Mutating a nanobody against a cyanobacterial XisI family protein

The target was an element excision factor XisI family protein from Cyanophyceae.

Target sequence: MESRYRYLNILETIIRDYYNWVNDANNDTDEYCLIIDRERGYFLLHSISWEGDRRYDRTMIFVRLKNDKIWIETDETKRGITPDLLQAGIPNTEIVLGFLPPSKRPLSDFALC

Starting nanobody, numbered sequentially along the chain: EVQLVESGGGLVQPGGSLRLSCAASGRTKRLAAMAWFRQAPGQEREFVAGIESYNGYTLYADSVRGRFTNSRDNSKNTLYLQMNSLRAEDTAVYYCAAERIDGASSGWGPEDFDYWGQGTLVTVSS

Backbone model:
Amino acid sequence: MESRYRYLNILETIIRDYYNWVNDANNDTDEYCLIIDRERGYFLLHSISWEGDRRYDRTMIFVRLKNDKIWIETDETKRGITPDLLQAGIPNTEIVLGFLPPSKRPLSDFALC
Amino acid sequence: EVQLVESGGGLVQPGGSLRLSCAASGRTKRLAAMAWFRQAPGQEREFVAGIESYNGYTLYADSVRGRFTNSRDNSKNTLYLQMNSLRAEDTAVYYCAAERIDGASSGWGPEDFDYWGQGTLVTVSS
Repeated sequence: MESRYRYLNILETIIRDYYNWVNDANNDTDEYCLIIDRERGYFLLHSISWEGDRRYDRTMIFVRLKNDKIWIETDETKRGITPDLLQAGIPNTEIVLGFLPPSKRPLSDFALC
Repeated sequence: EVQLVESGGGLVQPGGSLRLSCAASGRTKRLAAMAWFRQAPGQEREFVAGIESYNGYTLYADSVRGRFTNSRDNSKNTLYLQMNSLRAEDTAVYYCAAERIDGASSGWGPEDFDYWGQGTLVTVSS
């Protein structure tokens, strides 16, 4: 289906653009790991950073294509990536806020599942 | 580490204008966002305006939308707040705040920001 291929391309572009931005601002002690599996539809941006001897290890963005919809599992960006998805032409009915418990998803303008 | 220093506060009549500045120094290239907050006596700190470094996304509190303009001069590492059509209820101490990329979150509350300035007082009095 051309929809799946188009969605994969949109997701890759969005996550790579954010990766390039954080990585361009990077210092020598922080590392940003971009993990893309197009066959399974997984797009993940992870960071490893240090504050003195303390290690920080966290997911910044995790988005996946699941059941022909885009699931946002983690999004720590200020604006969120949903405006970018909508601007790219993805309907709100095909985006799921996976980070919300199912009971709270009806309060959003996005799909339930 | 980042230090933030606000300036530009003062006394102004209702309907007047002021421009606040927040000078940032230190590791400023690692900031995911900067914002203005304000705190009136006996009130909690409230969000006023914010700007995201990634794409310049700007957000305003409803109470100031259309009257205040937030902007950032990256070459000088300075955040500006242009305040027009000032009202008595805008009287507060205004704080500059910044968030690290590595600790970034989606929220714009005080708990989401890592660095804070000392504040600058704005008084709007007739």

All structures and changes in binding were predicted by computation, and none was checked by measurement.

The first trial made the mutation Gly103→Tyr in the binder's CDR3, where the glycine only grazed target Arg58. Computed binding was essentially unaltered, and the starting design remained the parent sequence. The tyrosine hydrogen-bonded to target Glu51 and lay against target Tyr56, but these added contacts brought no evident benefit.

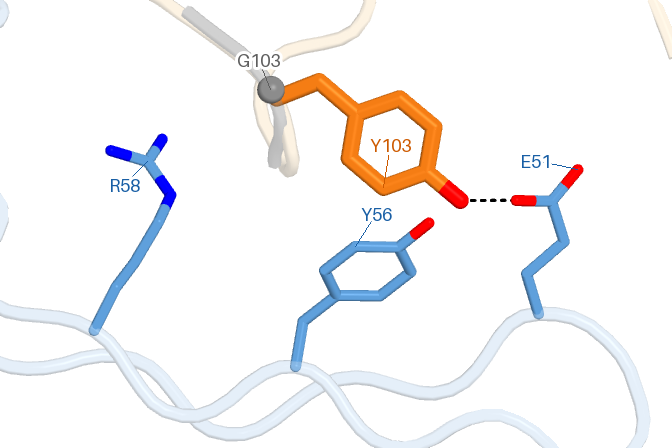
Gly103→Tyr beside target Glu51, Tyr56 and Arg58, with the old side chain gray, the new one orange and target residues blue. These views use one predicted model apiece and draw its polar contacts as dashes; some don't hold up in repeat predictions, and the text doesn't count them.

The second trial, Glu99→Tyr, replaced a CDR3 residue that formed a salt bridge with target Lys78. With this mutation, the complex was predicted to be far less stable, and glutamate was retained. No reliable bound structure emerged, but the likely cost was the loss of a negative charge beside the lysine.

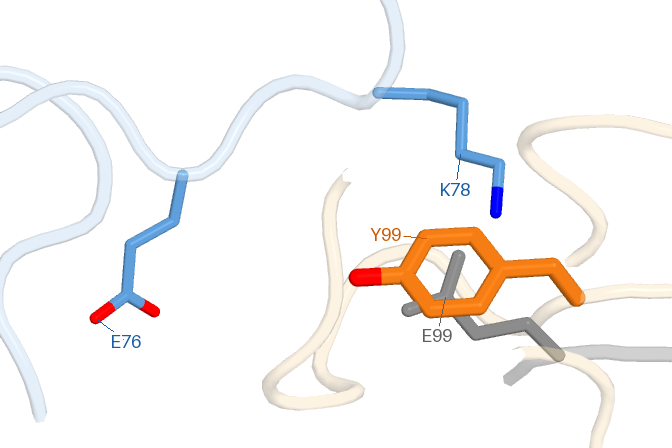
Glu99→Tyr with target Glu76 and Lys78.

Binder Ala33, in CDR1, rested against the same lysine and was changed next by Ala33→Glu. The mutation made predicted binding weaker and was dropped. The variant could not be placed on the target with confidence. Although glutamate complements lysine in charge, it may have been too large for this position.

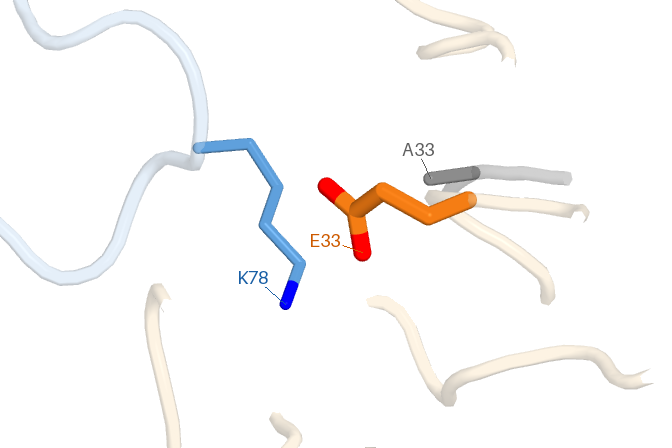
Ala33→Glu with target Lys78.

The fourth trial combined Tyr54→Gly in CDR2 with Gly107→Ser in CDR3. The tyrosine had covered Asp17, Tyr18 and Trp21 on a target helix, while the glycine's backbone hydrogen-bonded to target Lys78. Much weaker binding was computed, and both mutations were discarded. The binding geometry was uncertain. Removing the ring probably sacrificed packing, and serine may have strained the loop, but the two effects could not be separated.

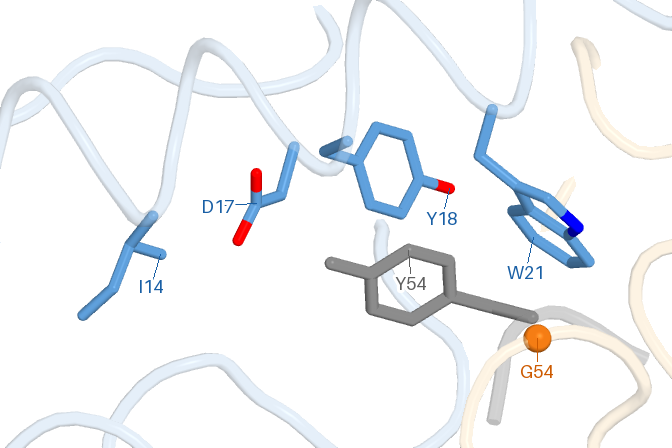
Tyr54→Gly with target Ile14, Asp17, Tyr18 and Trp21.

Ala104→Ser and Phe113→Asn were then made together in CDR3. The alanine's backbone had hydrogen-bonded to target Arg58, and the phenylalanine had brushed target Lys78. With both in place, the complex was expected to be about as stable as before, so the parent sequence stood. The serine kept the backbone bond and added a bond to the backbone of target Glu76, while the asparagine found no lasting partner. The changes may have been unimportant or may have cancelled.

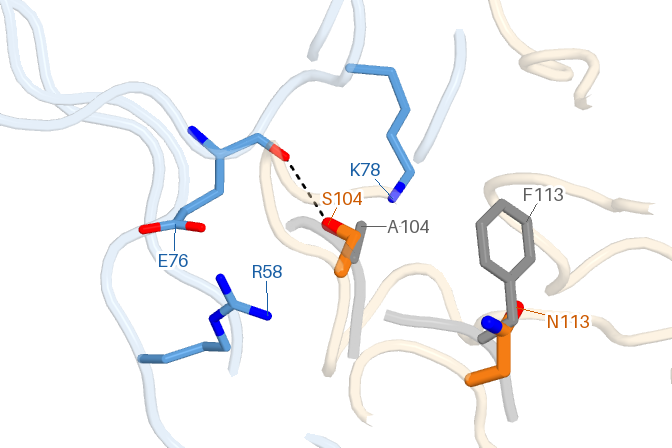
Ala104→Ser and Phe113→Asn with target Arg58, Glu76 and Lys78.

The sixth trial, Ala104→Trp, returned to the alanine bonded to target Arg58. It weakened modelled binding and was not kept. No dependable pose was obtained. Since serine had been tolerated here, the site probably had room for a small side chain but not an indole ring.

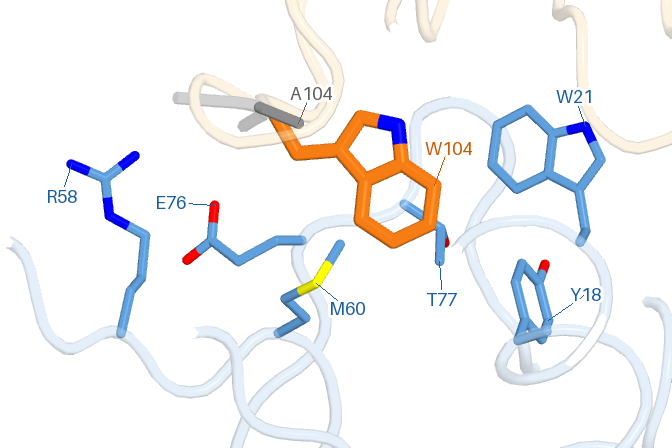
Ala104→Trp with target Tyr18, Trp21, Arg58, Met60, Glu76 and Thr77.

Lys29→Phe altered a CDR1 residue in marginal contact with target Ala25. The calculation gave far weaker binding, and lysine stayed. The variant had no well-defined placement, and the lysine's slight contact did not explain so large a loss.

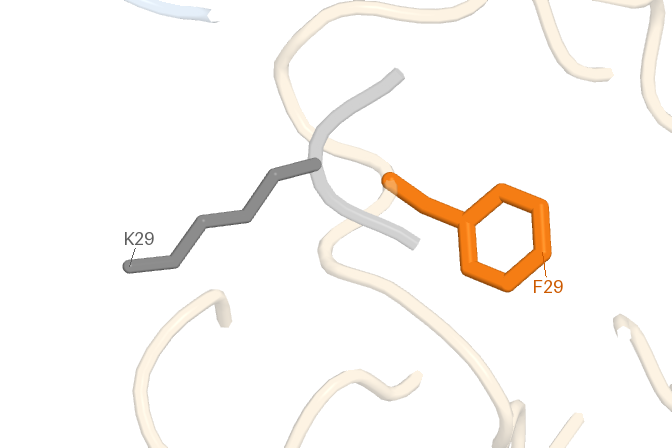
Lys29→Phe, overlaid on the pose of the parent sequence, with no target residue near enough to draw.

The eighth trial paired Tyr57→Gln in CDR2 with Ile101→Asp in CDR3. The tyrosine had leaned on target Arg79, and the isoleucine had nestled among target Trp21, Val22 and Tyr32, its backbone bonded to target Arg58. A binder carrying both was predicted to form a much less stable complex, and neither was kept. No trustworthy structure resulted. Placing a carboxylate in a hydrophobic patch was a plausible cause, although loss of the tyrosine could also have contributed.

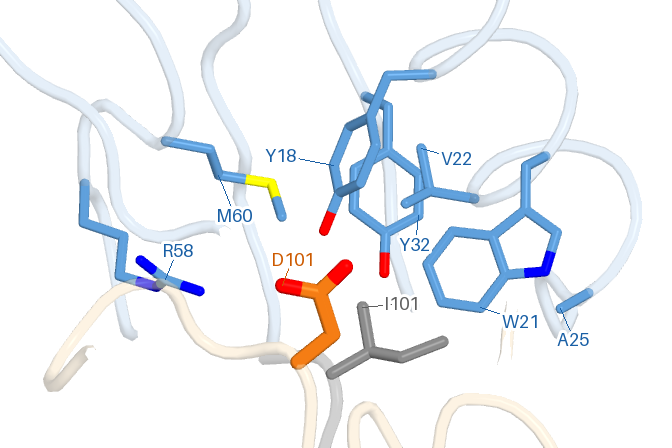
Ile101→Asp, overlaid on the pose of the parent sequence, with target Tyr18, Trp21, Val22, Ala25, Tyr32, Arg58 and Met60.

Ser105→Tyr and Ser106→Thr changed adjacent CDR3 residues. The backbone of Ser105 had hydrogen-bonded to target Lys78, and Ser106 had skimmed the target from Asp75 to Lys78. The pair made predicted binding much weaker and was set aside. The bound arrangement was unresolved. Either the large ring or the branched threonine might have disturbed the loop's close approach to the lysine.

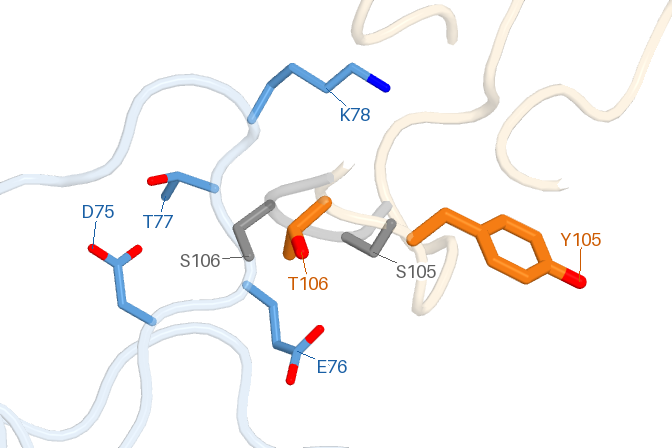
Ser105→Tyr and Ser106→Thr with target Asp75, Glu76, Thr77 and Lys78.

The tenth trial made Asn55→His in CDR2, where the asparagine scarcely reached target Arg79. Tighter binding was computed, and the variant became the parent sequence. The histidine packed against target Arg79 and hydrogen-bonded to target Asp84. Binder Glu52 gained packing on target Arg79 but lost its bond to the backbone of target Lys78, against which binder Glu99 now packed. The imidazole probably helped by reaching an acidic partner that the shorter amide could not.

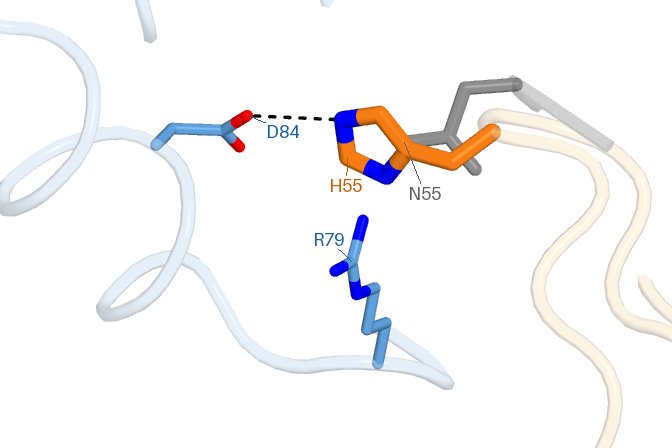
Asn55→His with target Arg79 and Asp84.

Tyr54→Leu followed. In the new parent sequence, this tyrosine lay against target Tyr18 and Trp21 and hydrogen-bonded to the backbone of Tyr18. With leucine there, the modelled complex was far less stable, so tyrosine was retained. Leucine still touched both aromatic residues, but the backbone bond disappeared, as did the bond from binder His55 to target Asp84. Hydrophobic contact alone was apparently insufficient at this position.

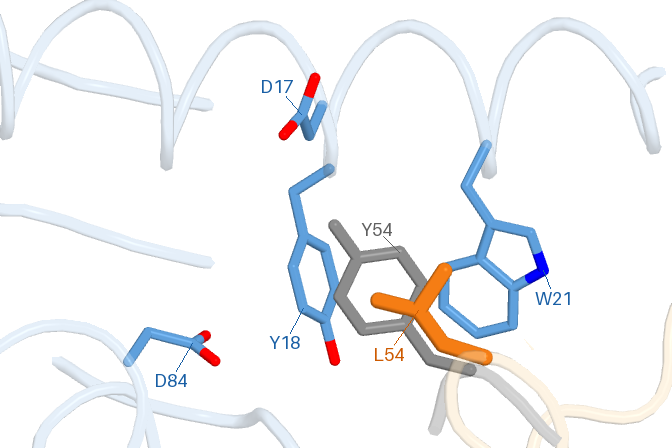
Tyr54→Leu with target Asp17, Tyr18, Trp21 and Asp84.

The twelfth trial, Ala33→Ile, enlarged the CDR1 residue resting on target Lys78. It made computed binding much weaker and was rejected. Isoleucine still touched the lysine, and new contacts appeared elsewhere, including a salt bridge from binder Arg100 to target Asp30. However, binder Glu52, Ser53 and Glu99 lost their packing on target Arg79, Trp21 and Lys78, respectively. Together with the glutamate result, this suggested that extra bulk at position 33 displaced the surrounding interface.

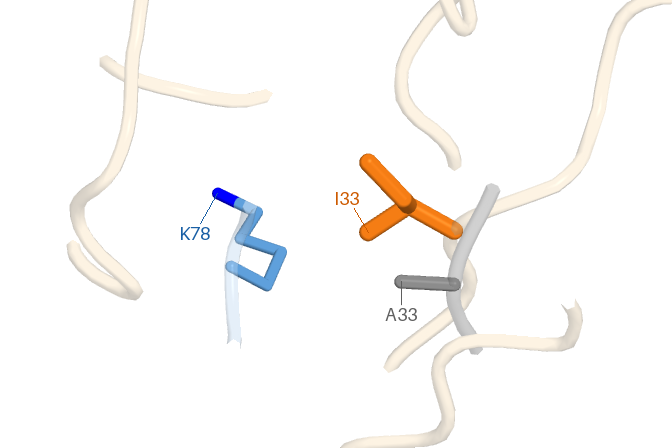
Ala33→Ile with target Lys78.

Ser53→Leu replaced a CDR2 serine that lay against target Trp21. The prediction was tighter binding, and the mutation joined His55 in the parent sequence. The leucine itself made only glancing contact with the tryptophan, while binder Lys29 settled onto target Ala25. The contacts did not clearly explain the gain, which may have come from a small shift of the loops.

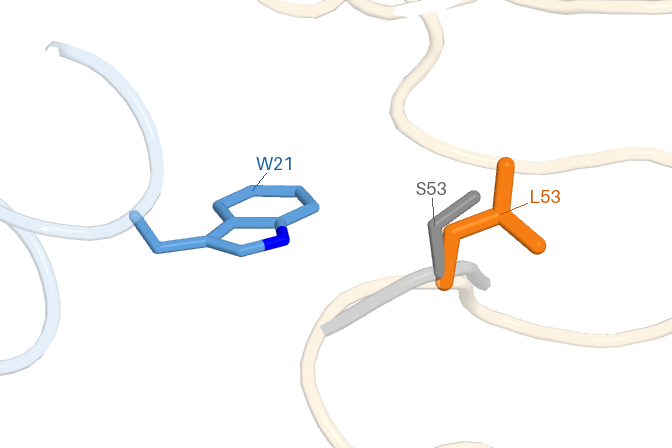
Ser53→Leu with target Trp21.

The fourteenth trial combined Asp102→Ile and Ser106→His in CDR3. The aspartate had hydrogen-bonded to target Tyr32 and Ser49, and through its backbone to target Arg58, but sat near the like charge of target Asp30. The serine had lightly touched target Lys78. With both mutations, the complex was predicted to be more stable, and both entered the parent sequence. The isoleucine packed against target Asp30, Tyr32 and Ser47. The histidine bonded to the backbones of target Asp75 and Thr77 and lay against target Asp75 and Gly80. Relief of repulsion and the new contacts probably outweighed the lost hydrogen bonds, though neither mutation was tested alone.

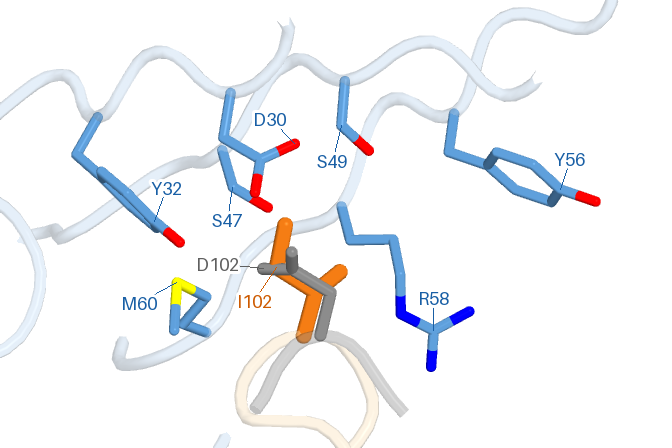
Asp102→Ile with target Asp30, Tyr32, Ser47, Ser49, Tyr56, Arg58 and Met60.

His55→Asn restored the original residue where the binder's histidine now touched and hydrogen-bonded to target Asp84. The reversal made predicted binding weaker, and histidine stayed. Asparagine again only grazed target Arg79. Despite some new bonds elsewhere, binder Tyr54 and His106 lost their bonds to the backbones of target Tyr18 and Asp75, respectively. The link to Asp84 therefore seemed to steady other contacts as well.

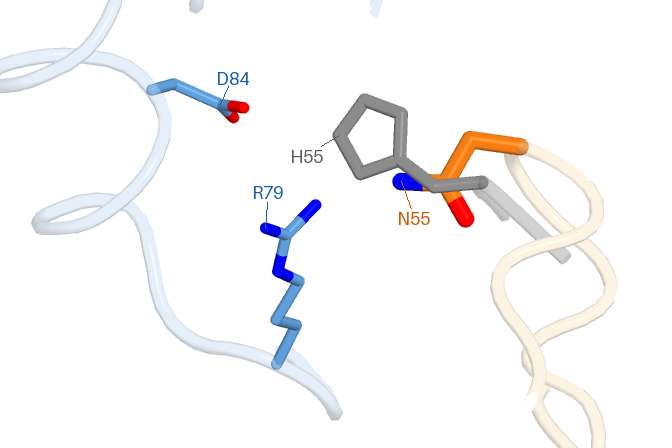
His55→Asn with target Arg79 and Asp84.

The sixteenth trial joined Ile102→Ser with Gly107→Arg. The isoleucine had contacted target Asp30, Tyr32 and Ser47, and the glycine's backbone had bonded to target Lys78. Weaker binding was computed, and the parent sequence was unchanged. Serine regained the backbone bond to target Arg58 but lacked the isoleucine's packing. Arginine kept the backbone bond to the lysine and added no contact, while binder His106 drew away from target Gly80. Lost packing or a positive charge near the lysine could each have been responsible.

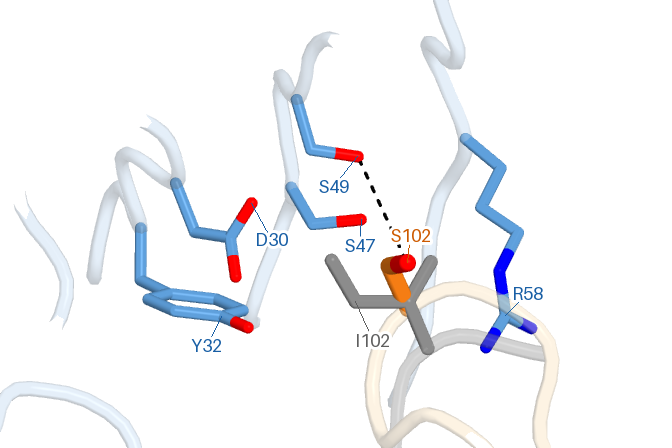
Ile102→Ser with target Asp30, Tyr32, Ser47, Ser49 and Arg58.

The best design thus carried Ser53→Leu, Asn55→His, Asp102→Ile and Ser106→His. It was predicted to bind far better than the starting nanobody, with a confidently modelled interface.

Final sequence: EVQLVESGGGLVQPGGSLRLSCAASGRTKRLAAMAWFRQAPGQEREFVAGIELYHGYTLYADSVRGRFTNSRDNSKNTLYLQMNSLRAEDTAVYYCAAERIIGASHGWGPEDFDYWGQGTLVTVSS

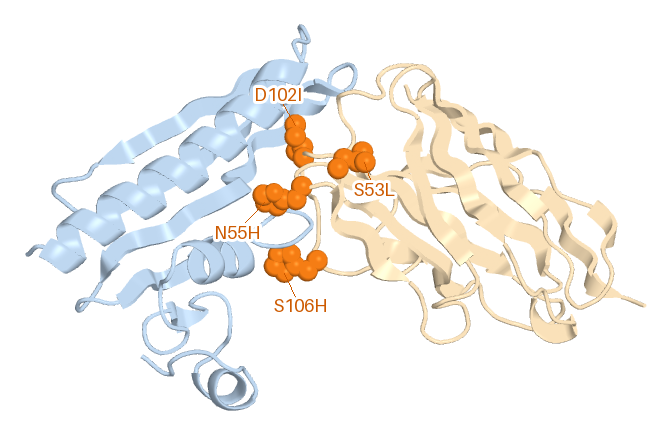
The final complex, with the target pale blue, the binder pale orange and the side chains that differ from the start as orange spheres.

The predictions favored a binder that surrounded target Lys78 with acidic side chains at positions 52 and 99, a small alanine at 33, tryptophan at 108, and backbone hydrogen bonds from Ser105 and Gly107. On the target helix bearing Tyr18, Trp21 and Val22, they favored a hydrogen-bonding aromatic at binder position 54 and a hydrophobic residue at 101, with leucine at 53 and lysine at 29 nearby. Histidine at binder position 55 suited target Asp84, and a nonpolar residue at 102 was favored in combination with histidine at 106. Binder Tyr57 against target Arg79, and salt bridges from binder Arg30 and Arg100 to target Asp30 and Glu51, persisted in the best design. The predictions disfavored bulk at binder positions 33 and 104 and the tested replacements of Lys29, Tyr54 and Glu99. Less certainly, because the evidence came from paired mutations, they also argued against acids at 101 and 102 and larger side chains at 105 and 107.